Q: The target is acylphosphatase from Negativicutes.

Target sequence: MKRLFAQAYGRVQGVGFRYFVQSAAKKYGLSGWVKNMSDGSVTMEVQGDAPKLDSLFAEIKKGNVFIKVARIDTKSINIVDGDNGFDIKY

Starting minibinder sequence: SLFTRRERRAFVRILKRIGRNFGIPVPPDFDNASDDEIDAFANRALEKLDQLRKKGIQKPFFDAVIKLLEAVDMSPKGSPERKKALDKLLNAVQ

This is the structural model for those sequences.
Amino acid sequence: MKRLFAQAYGRVQGVGFRYFVQSAAKKYGLSGWVKNMSDGSVTMEVQGDAPKLDSLFAEIKKGNVFIKVARIDTKSINIVDGDNGFDIKY
Amino acid sequence: SLFTRRERRAFVRILKRIGRNFGIPVPPDFDNASDDEIDAFANRALEKLDQLRKKGIQKPFFDAVIKLLEAVDMSPKGSPERKKALDKLLNAVQ
């Protein structure tokens, strides 16, 4: 069980990226949140099993025809006890 | 008229972002478009978004955008329901 903070750069706003992350996080049983930033980047915190986190970030890096992640920075942060669900923050 | 002035400005902004981000040509001078021109473009956008949804690419996202566009169409001019739908649409496409 670990928690990551991440910041994604590229074609990541206005193309459904937050929905993409939320859908993938729910599929892998991961908790946390994702939010658009005013500088055009997207930040998130994601918590769960390390292999499932690896799967999520692999999907994020792959993207799709509309989502193009040019760079994603990650760092380990403290676990949030009782964290549940995966929300899009505004 | 189908929209308040504020609703029209918001909806045109949303439609332009949809066109730009998903490859639907935005008509020239769309900021000054008639209600009929706005409706025609919205229908073309719905057609394209439905095609993208059926391909399975980002289905939850396209489901959400399509439902919100329909909510704007079905809600009364100036209603809280329409404002809520427009606010959610703008957030989804920005």
């Amino acid at each position: 069980m670990k928690r990551l903070f991440a910041q994604a750069y590229g074609r990541v706003q206005g193309v459904g990226f937050r929905y993409f992350v939320q859908s993938a996080a729910k599929k892998y049983g991961l908790s946390g949140w994702v939010k658009n930033m005013s500088d055009g980047s997207v930040t998130m915190e994601v918590q769960g099993d390390a292999p499932k986190l690896d799967s999520l970030f692999a999907e994020i890096k792959k993207g799709n025809v509309f989502i193009k992640v040019a760079r994603i920075d990650t760092k380990s942060i403290n676990i949030v006890d009782g964290d549940n669900g995966f929300d899009i923050k505004y | 008229s189908l929209f308040t002035r504020r609703e029209r400005r918001a909806f045109v902004r949303i439609l332009k972002r949809i066109g730009r981000n998903f490859g639907i040509p935005v008509p020239p001078d769309f900021d000054n478009a008639s209600d009929d021109e706005i409706d025609a473009f919205a229908n073309r956008a719905l057609e394209k978004l439905d095609q993208l949804r059926k391909k399975g690419i980002q289905k939850p996202f396209f489901d959400a955008v399509i439902k919100l566009l329909e909510a704007v169409d079905m809600s009364p001019k100036g209603s809280p329901e329409r404002k809520k739908a427009l606010d959610k649409l703008l957030n989804a496409v920005q």

A: Every structure and binding effect discussed here is predicted by computation, not measured.

Q: The first design changes the binder's I to R at position 57 and F to Y at position 61. What happens?

A: Loop residue I57 rests against target V65 and F66, and F61, in helix 3, against target V15, G16 and Y19. The predicted effect is negative. No reliable binding pose emerges. Added polarity may suit these hydrophobic contacts poorly, but neither substitution can be singled out. The starting binder remains the parent sequence.

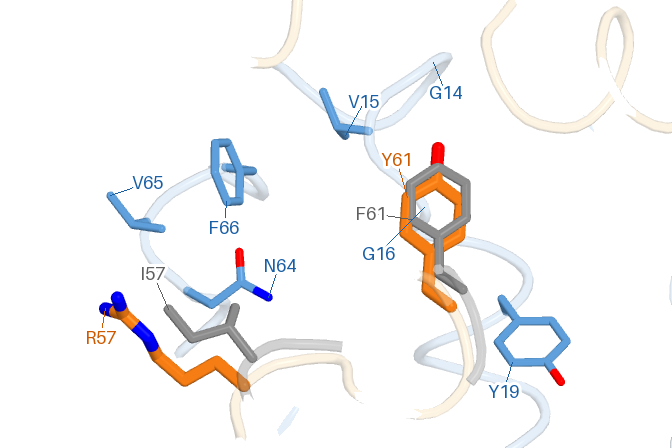
I to R at position 57 and F to Y at position 61 near target V15, Y19, V65 and F66, with old side chains gray, new ones orange and target residues blue. Dashes in these pictures mark polar contacts in a single prediction; some don't hold up in repeat predictions, and the text doesn't count them.

Q: What about N to K at position 21 with F to Y at position 22?

A: Both sit in helix 1. N21 hydrogen-bonds through its backbone to target R11 and also bonds to the target's G14 backbone, while F22 contacts target V15 and F66. Predicted affinity is lower, so the pair is dropped. The binder's placement is too uncertain to show why.

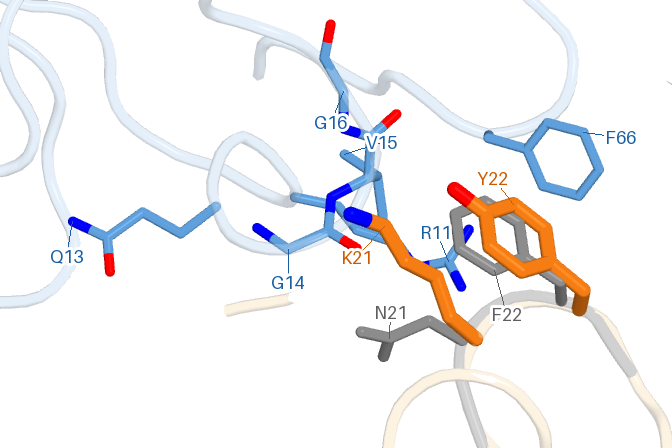
N to K at position 21 and F to Y at position 22, overlaid on the earlier pose near target R11, G14, V15 and F66.

Q: And N to D at position 91, A to L at position 92 and Q to N at position 94?

A: In helix 4, N91 hydrogen-bonds to target R18 and lies against target Y90, while A92 grazes target R18 and Y19. The backbone of terminal Q94 bonds to target G14, R18 and N36. This design is favored by the calculation and becomes the parent sequence.

D91 forms a salt bridge with R18, keeping its backbone bond and the Y90 contact. L92 settles against Y19, N94 only brushes target Q13 and G14, and binder N21 gains contact with target V15. Charge pairing and a larger hydrophobic side chain plausibly outweigh the lost terminal bonds, though their contributions cannot be separated.

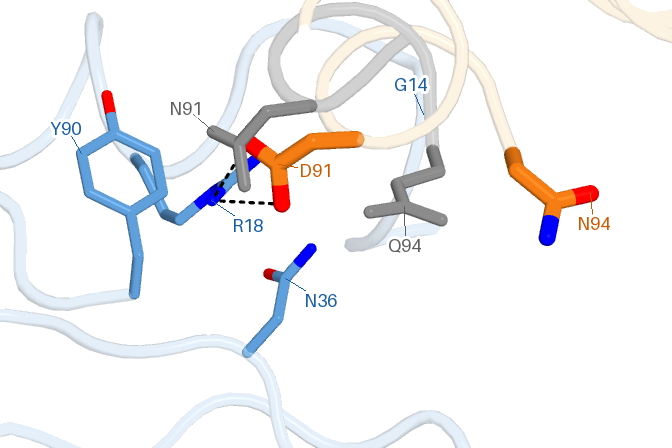
N to D at position 91 and Q to N at position 94, with target G14, R18, N36 and Y90.

Q: How about R to A at position 53 and P to L at position 60?

A: R53, in helix 2, has no stable target contact, and P60, in helix 3, skims target Y19. The pair is predicted to boost binding and is carried forward. A53 and L60 make much the same contacts as before, leaving the gain unexplained. Replacing proline might steady the helix.

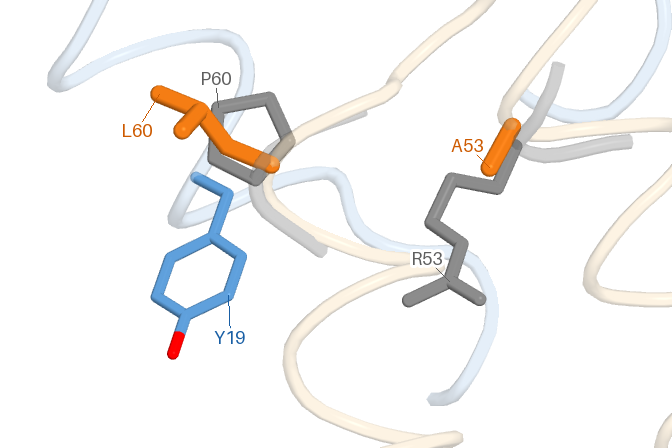
R to A at position 53 and P to L at position 60, with target Y19.

Q: What follows from L to S at position 60, F to Y at position 61 and V to Y at position 93?

A: L60 lightly touches target Y19, F61 covers target V15, G16 and Y19, and V93, in helix 4, grazes target G14. Predicted affinity is much lower, and the parent sequence stays. The complex cannot be modelled with confidence. Tyrosine at 61 again appears in a disfavored design, but again alongside other changes.

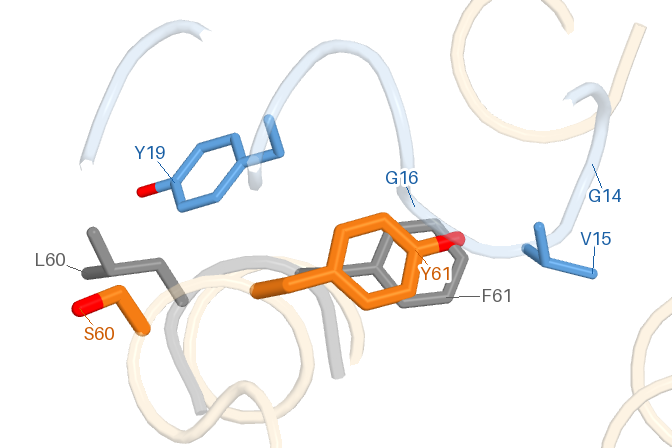
L to S at position 60 and F to Y at position 61, with target V15, G16 and Y19.

Q: What does A to K at position 42 do?

A: A42 lies in helix 2, without lasting target contact. The predicted effect is strongly positive, and K42 joins the parent sequence. Lysine makes no steady contact either, so direct interactions do not explain this. It might stabilize the binder's fold or favorably shift its charge distribution.

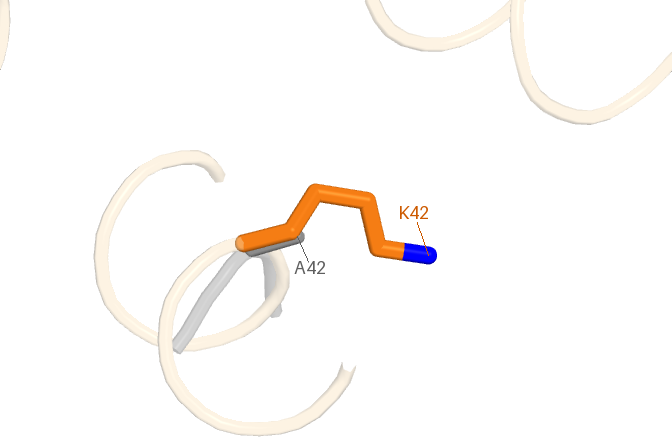
A to K at position 42, with no target residue near enough to be drawn.

Q: Suppose I changes to F at position 57 and Q to F at position 58?

A: I57 leans on target V65 and F66. Its loop neighbor Q58 hydrogen-bonds to target N64 and the backbone of target V15 and G16, and touches target I67. The calculation strongly disfavors this design, which is set aside. F57 contacts N64 instead, and F58 lies against target G16 and F20. Phenylalanine's side chain cannot supply glutamine's hydrogen bonds, which probably contributes to the loss.

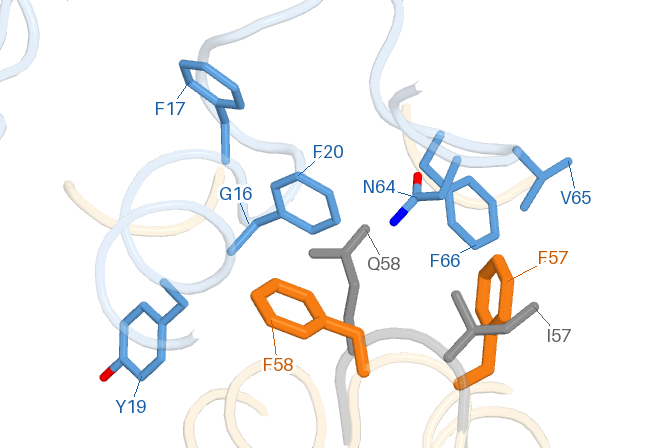
I to F at position 57 and Q to F at position 58, with target G16, F20, N64 and F66.

Q: How do L to S at position 60, F to L at position 61 and L to Q at position 92 fare?

A: In the current parent sequence all three rest against target Y19, with F61 also reaching target V15 and G16. They are predicted to diminish binding greatly and are not kept. No dependable pose results, but stripping hydrophobic bulk from around Y19 is a plausible cause.

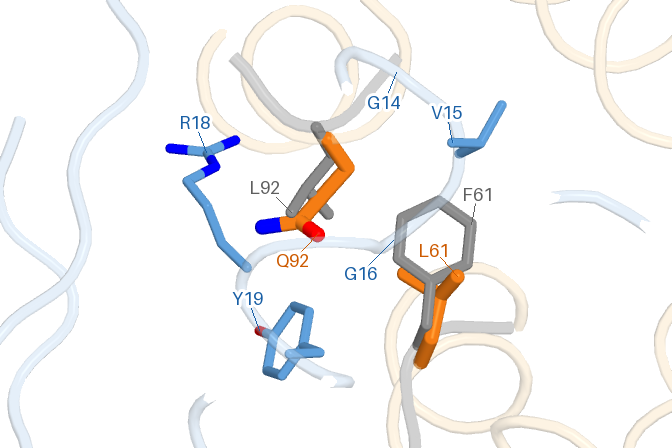
F to L at position 61 and L to Q at position 92, with target V15, G16, R18 and Y19.

Q: And F to M at position 22?

A: F22 spans target V15 and F66. Predicted affinity is far lower, so phenylalanine stays. M22 keeps F66 but loses V15, and binder Q58 loses its bond to the target's G16 backbone. A flexible chain apparently fills this space less well than a broad, rigid ring.

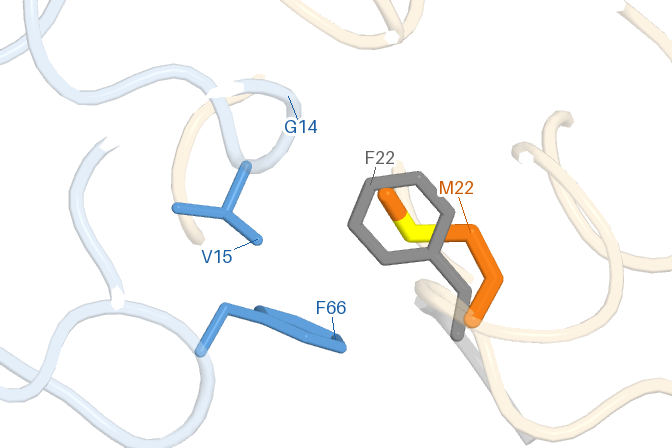
F to M at position 22, with target G14, V15 and F66.

Q: What about I to V at position 57 with Q to Y at position 58?

A: I57 contacts target V65 and F66, while Q58 bonds to target V15, G16 and N64. The predicted effect is strongly negative, and neither is retained. V57 merely brushes N64. Y58 bonds to the V15 backbone and lies against G16, N64 and F66, but the G16 and N64 hydrogen bonds disappear. Those losses, the smaller residue at 57, or both may be responsible.

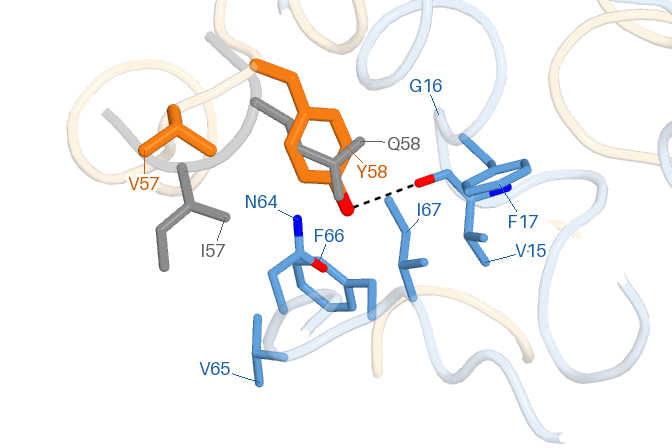
I to V at position 57 and Q to Y at position 58, with target V15, G16, N64 and F66.

Q: What happens with V to L at position 93 and N to Q at position 94?

A: Both old residues graze target G14, and N94 also skims target Q13. This design is heavily disfavored by the calculation, leaving the parent sequence unchanged. L93 remains marginal and Q94 regains its backbone bond to G14, while binder N21 loses contact with target V15. These small shifts do not readily explain so large a drop.

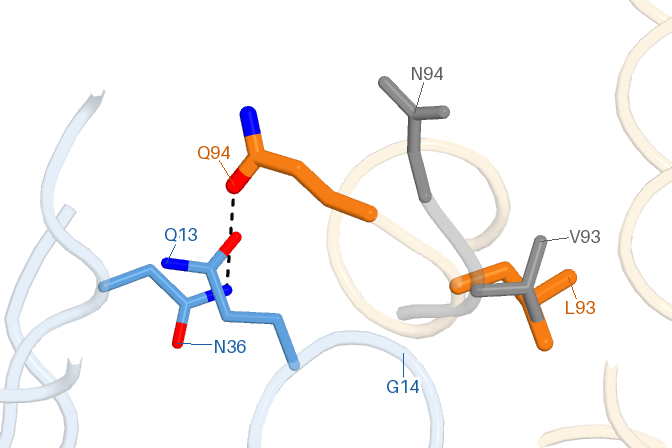
V to L at position 93 and N to Q at position 94, with target Q13, G14 and N36.

Q: How does N to W at position 21 turn out?

A: N21 bonds to target R11 and G14 and touches target V15. Tryptophan is predicted to diminish binding sharply and is discarded. Its contacts are unclear because the pose is unreliable, but the bulky ring may not fit so near the target's backbone.

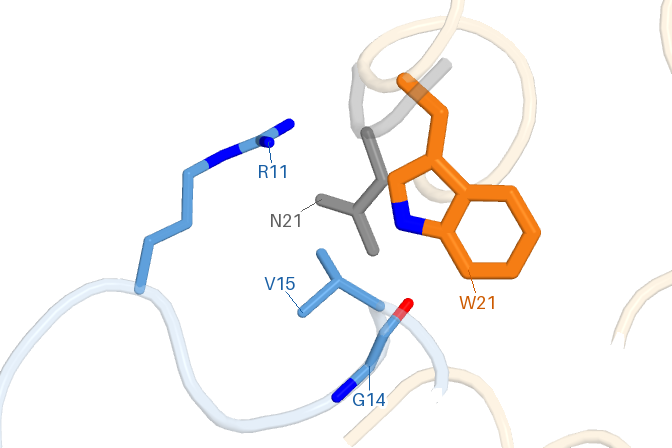
N to W at position 21, overlaid on the earlier pose near target R11, G14 and V15.

Q: And D to E at position 36?

A: D36, in helix 2, makes no persistent target contact. Predicted affinity is about the same, and the parent sequence keeps D36. E36 makes none either, and preserving the charge probably leaves little to disturb.

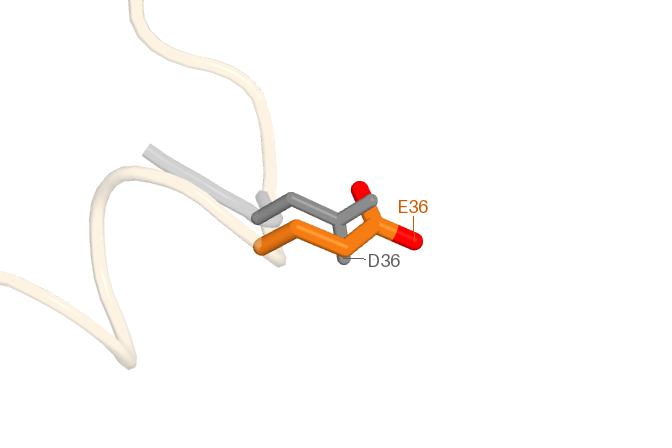
D to E at position 36, with no target residue close enough to show.

Q: What of L to F at position 52, L to Y at position 60 and F to L at position 61?

A: L52, in helix 2, meets target F66. L60 meets target Y19, and F61 meets target V15, G16 and Y19. The predicted effect is strongly negative, so none is adopted.

F52 retains F66, but Y60 only grazes Y19 and L61 keeps just G16. Binder Q58 loses its G16 bond, while binder D91 and N94 gain hydrogen bonds to target Y90 and R18, respectively. Those gains seemingly cannot offset poorer packing around V15 and Y19.

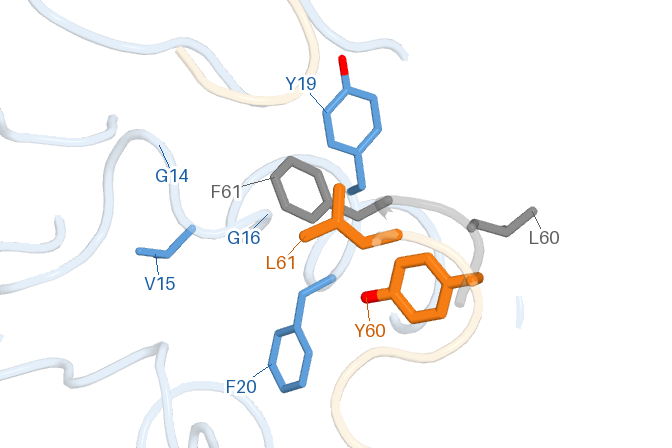
L to Y at position 60 and F to L at position 61, with target V15, G16 and Y19.

Q: What does N to K at position 21 do by itself?

A: N21 engages target R11, G14 and V15. With lysine, predicted affinity is much lower, so asparagine stays. K21 keeps the R11 bond, but bonds to the target's Q13 backbone, merely rests against G14 and leaves V15. Binder L60 also loses its packing against target Y19. The longer chain may nudge the binder out of alignment.

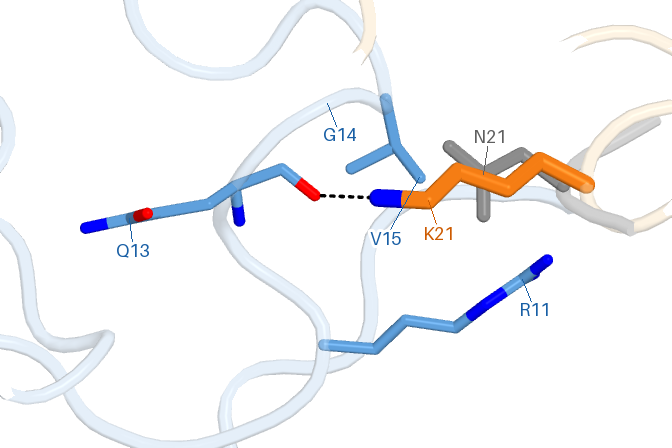
N to K at position 21, with target R11, Q13, G14 and V15.

Q: How about F to D at position 61, D to Y at position 91 and V to T at position 93?

A: F61 covers target V15, G16 and Y19, D91 pairs with target R18 and touches target Y90, and V93 skims target G14. The calculation strongly disfavors the combination, and it is dropped. No trustworthy pose is found. Placing charge on a hydrophobic patch and removing the salt bridge are both likely costs.

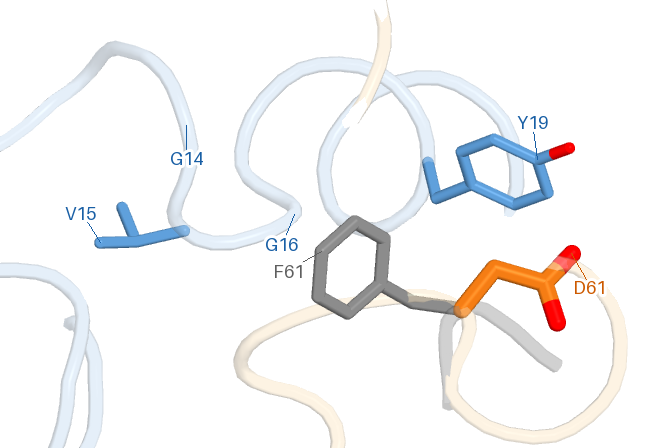
F to D at position 61, overlaid on the earlier pose near target V15, G16 and Y19.

Q: And F to Y at position 22 alone?

A: F22 sits against target V15 and F66. This substitution is predicted to diminish binding greatly and is not kept. Y22 retains F66 and gains a hydrogen bond to the target's G14 backbone, but both it and binder N21 lose V15, and binder L60 loses its packing against target Y19. Accommodating the hydroxyl may displace more useful contacts.

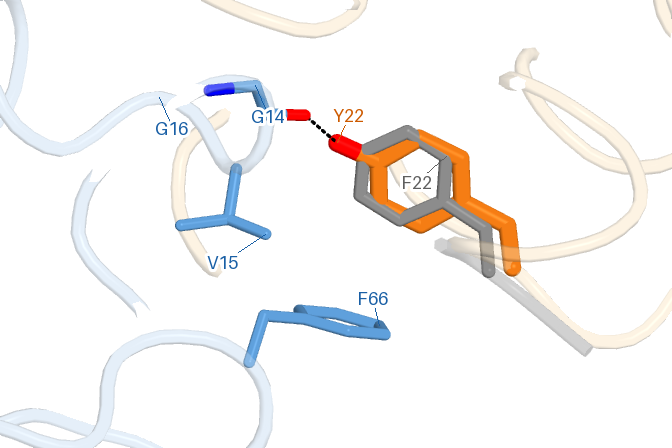
F to Y at position 22, with target G14, V15, G16 and F66.

Q: Which design is best overall?

A: The one carrying K42, A53, L60, D91, L92 and N94. Its predicted affinity is far higher than the starting binder's, and its interface is modelled with confidence.

Final sequence: SLFTRRERRAFVRILKRIGRNFGIPVPPDFDNASDDEIDAFKNRALEKLDQLAKKGIQKLFFDAVIKLLEAVDMSPKGSPERKKALDKLLDLVN

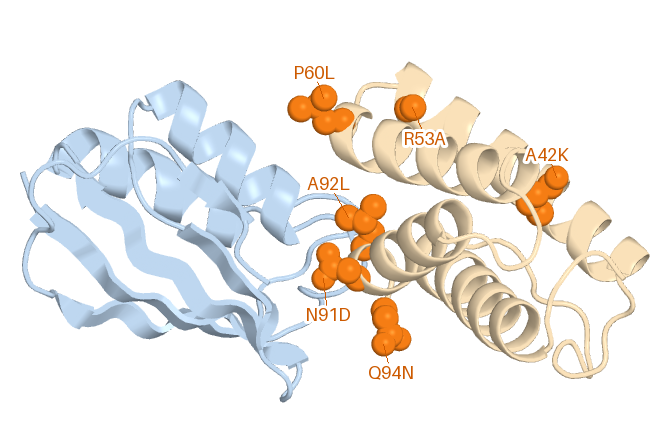
The final complex, with the target pale blue, the binder pale orange and side chains that differ from the start as orange spheres.

Q: What does this target want from a binder?

A: The predictions favor hydrophobic cover over target V15, Y19 and F66. Binder F22, L52, I57 and F62 gather around F66, while L60, F61, A64 and L92 surround Y19, and F22 and F61 also reach V15. They also favor amide side chains at binder positions 21 and 58, which bond to the backbone of the target's G14 to G16 loop, and aspartate at 91 opposite target R18. Away from the interface, binder K42 is strongly favored for reasons the contacts leave open.

Single substitutions argue against lysine or tryptophan at 21 and methionine or tyrosine at 22. Combined substitutions suggest, less certainly, avoiding aromatics at 58, replacements for I57 or F61, and polar residues around target Y19. An added hydrogen bond tends not to be favored when packing against target V15 is lost along with it.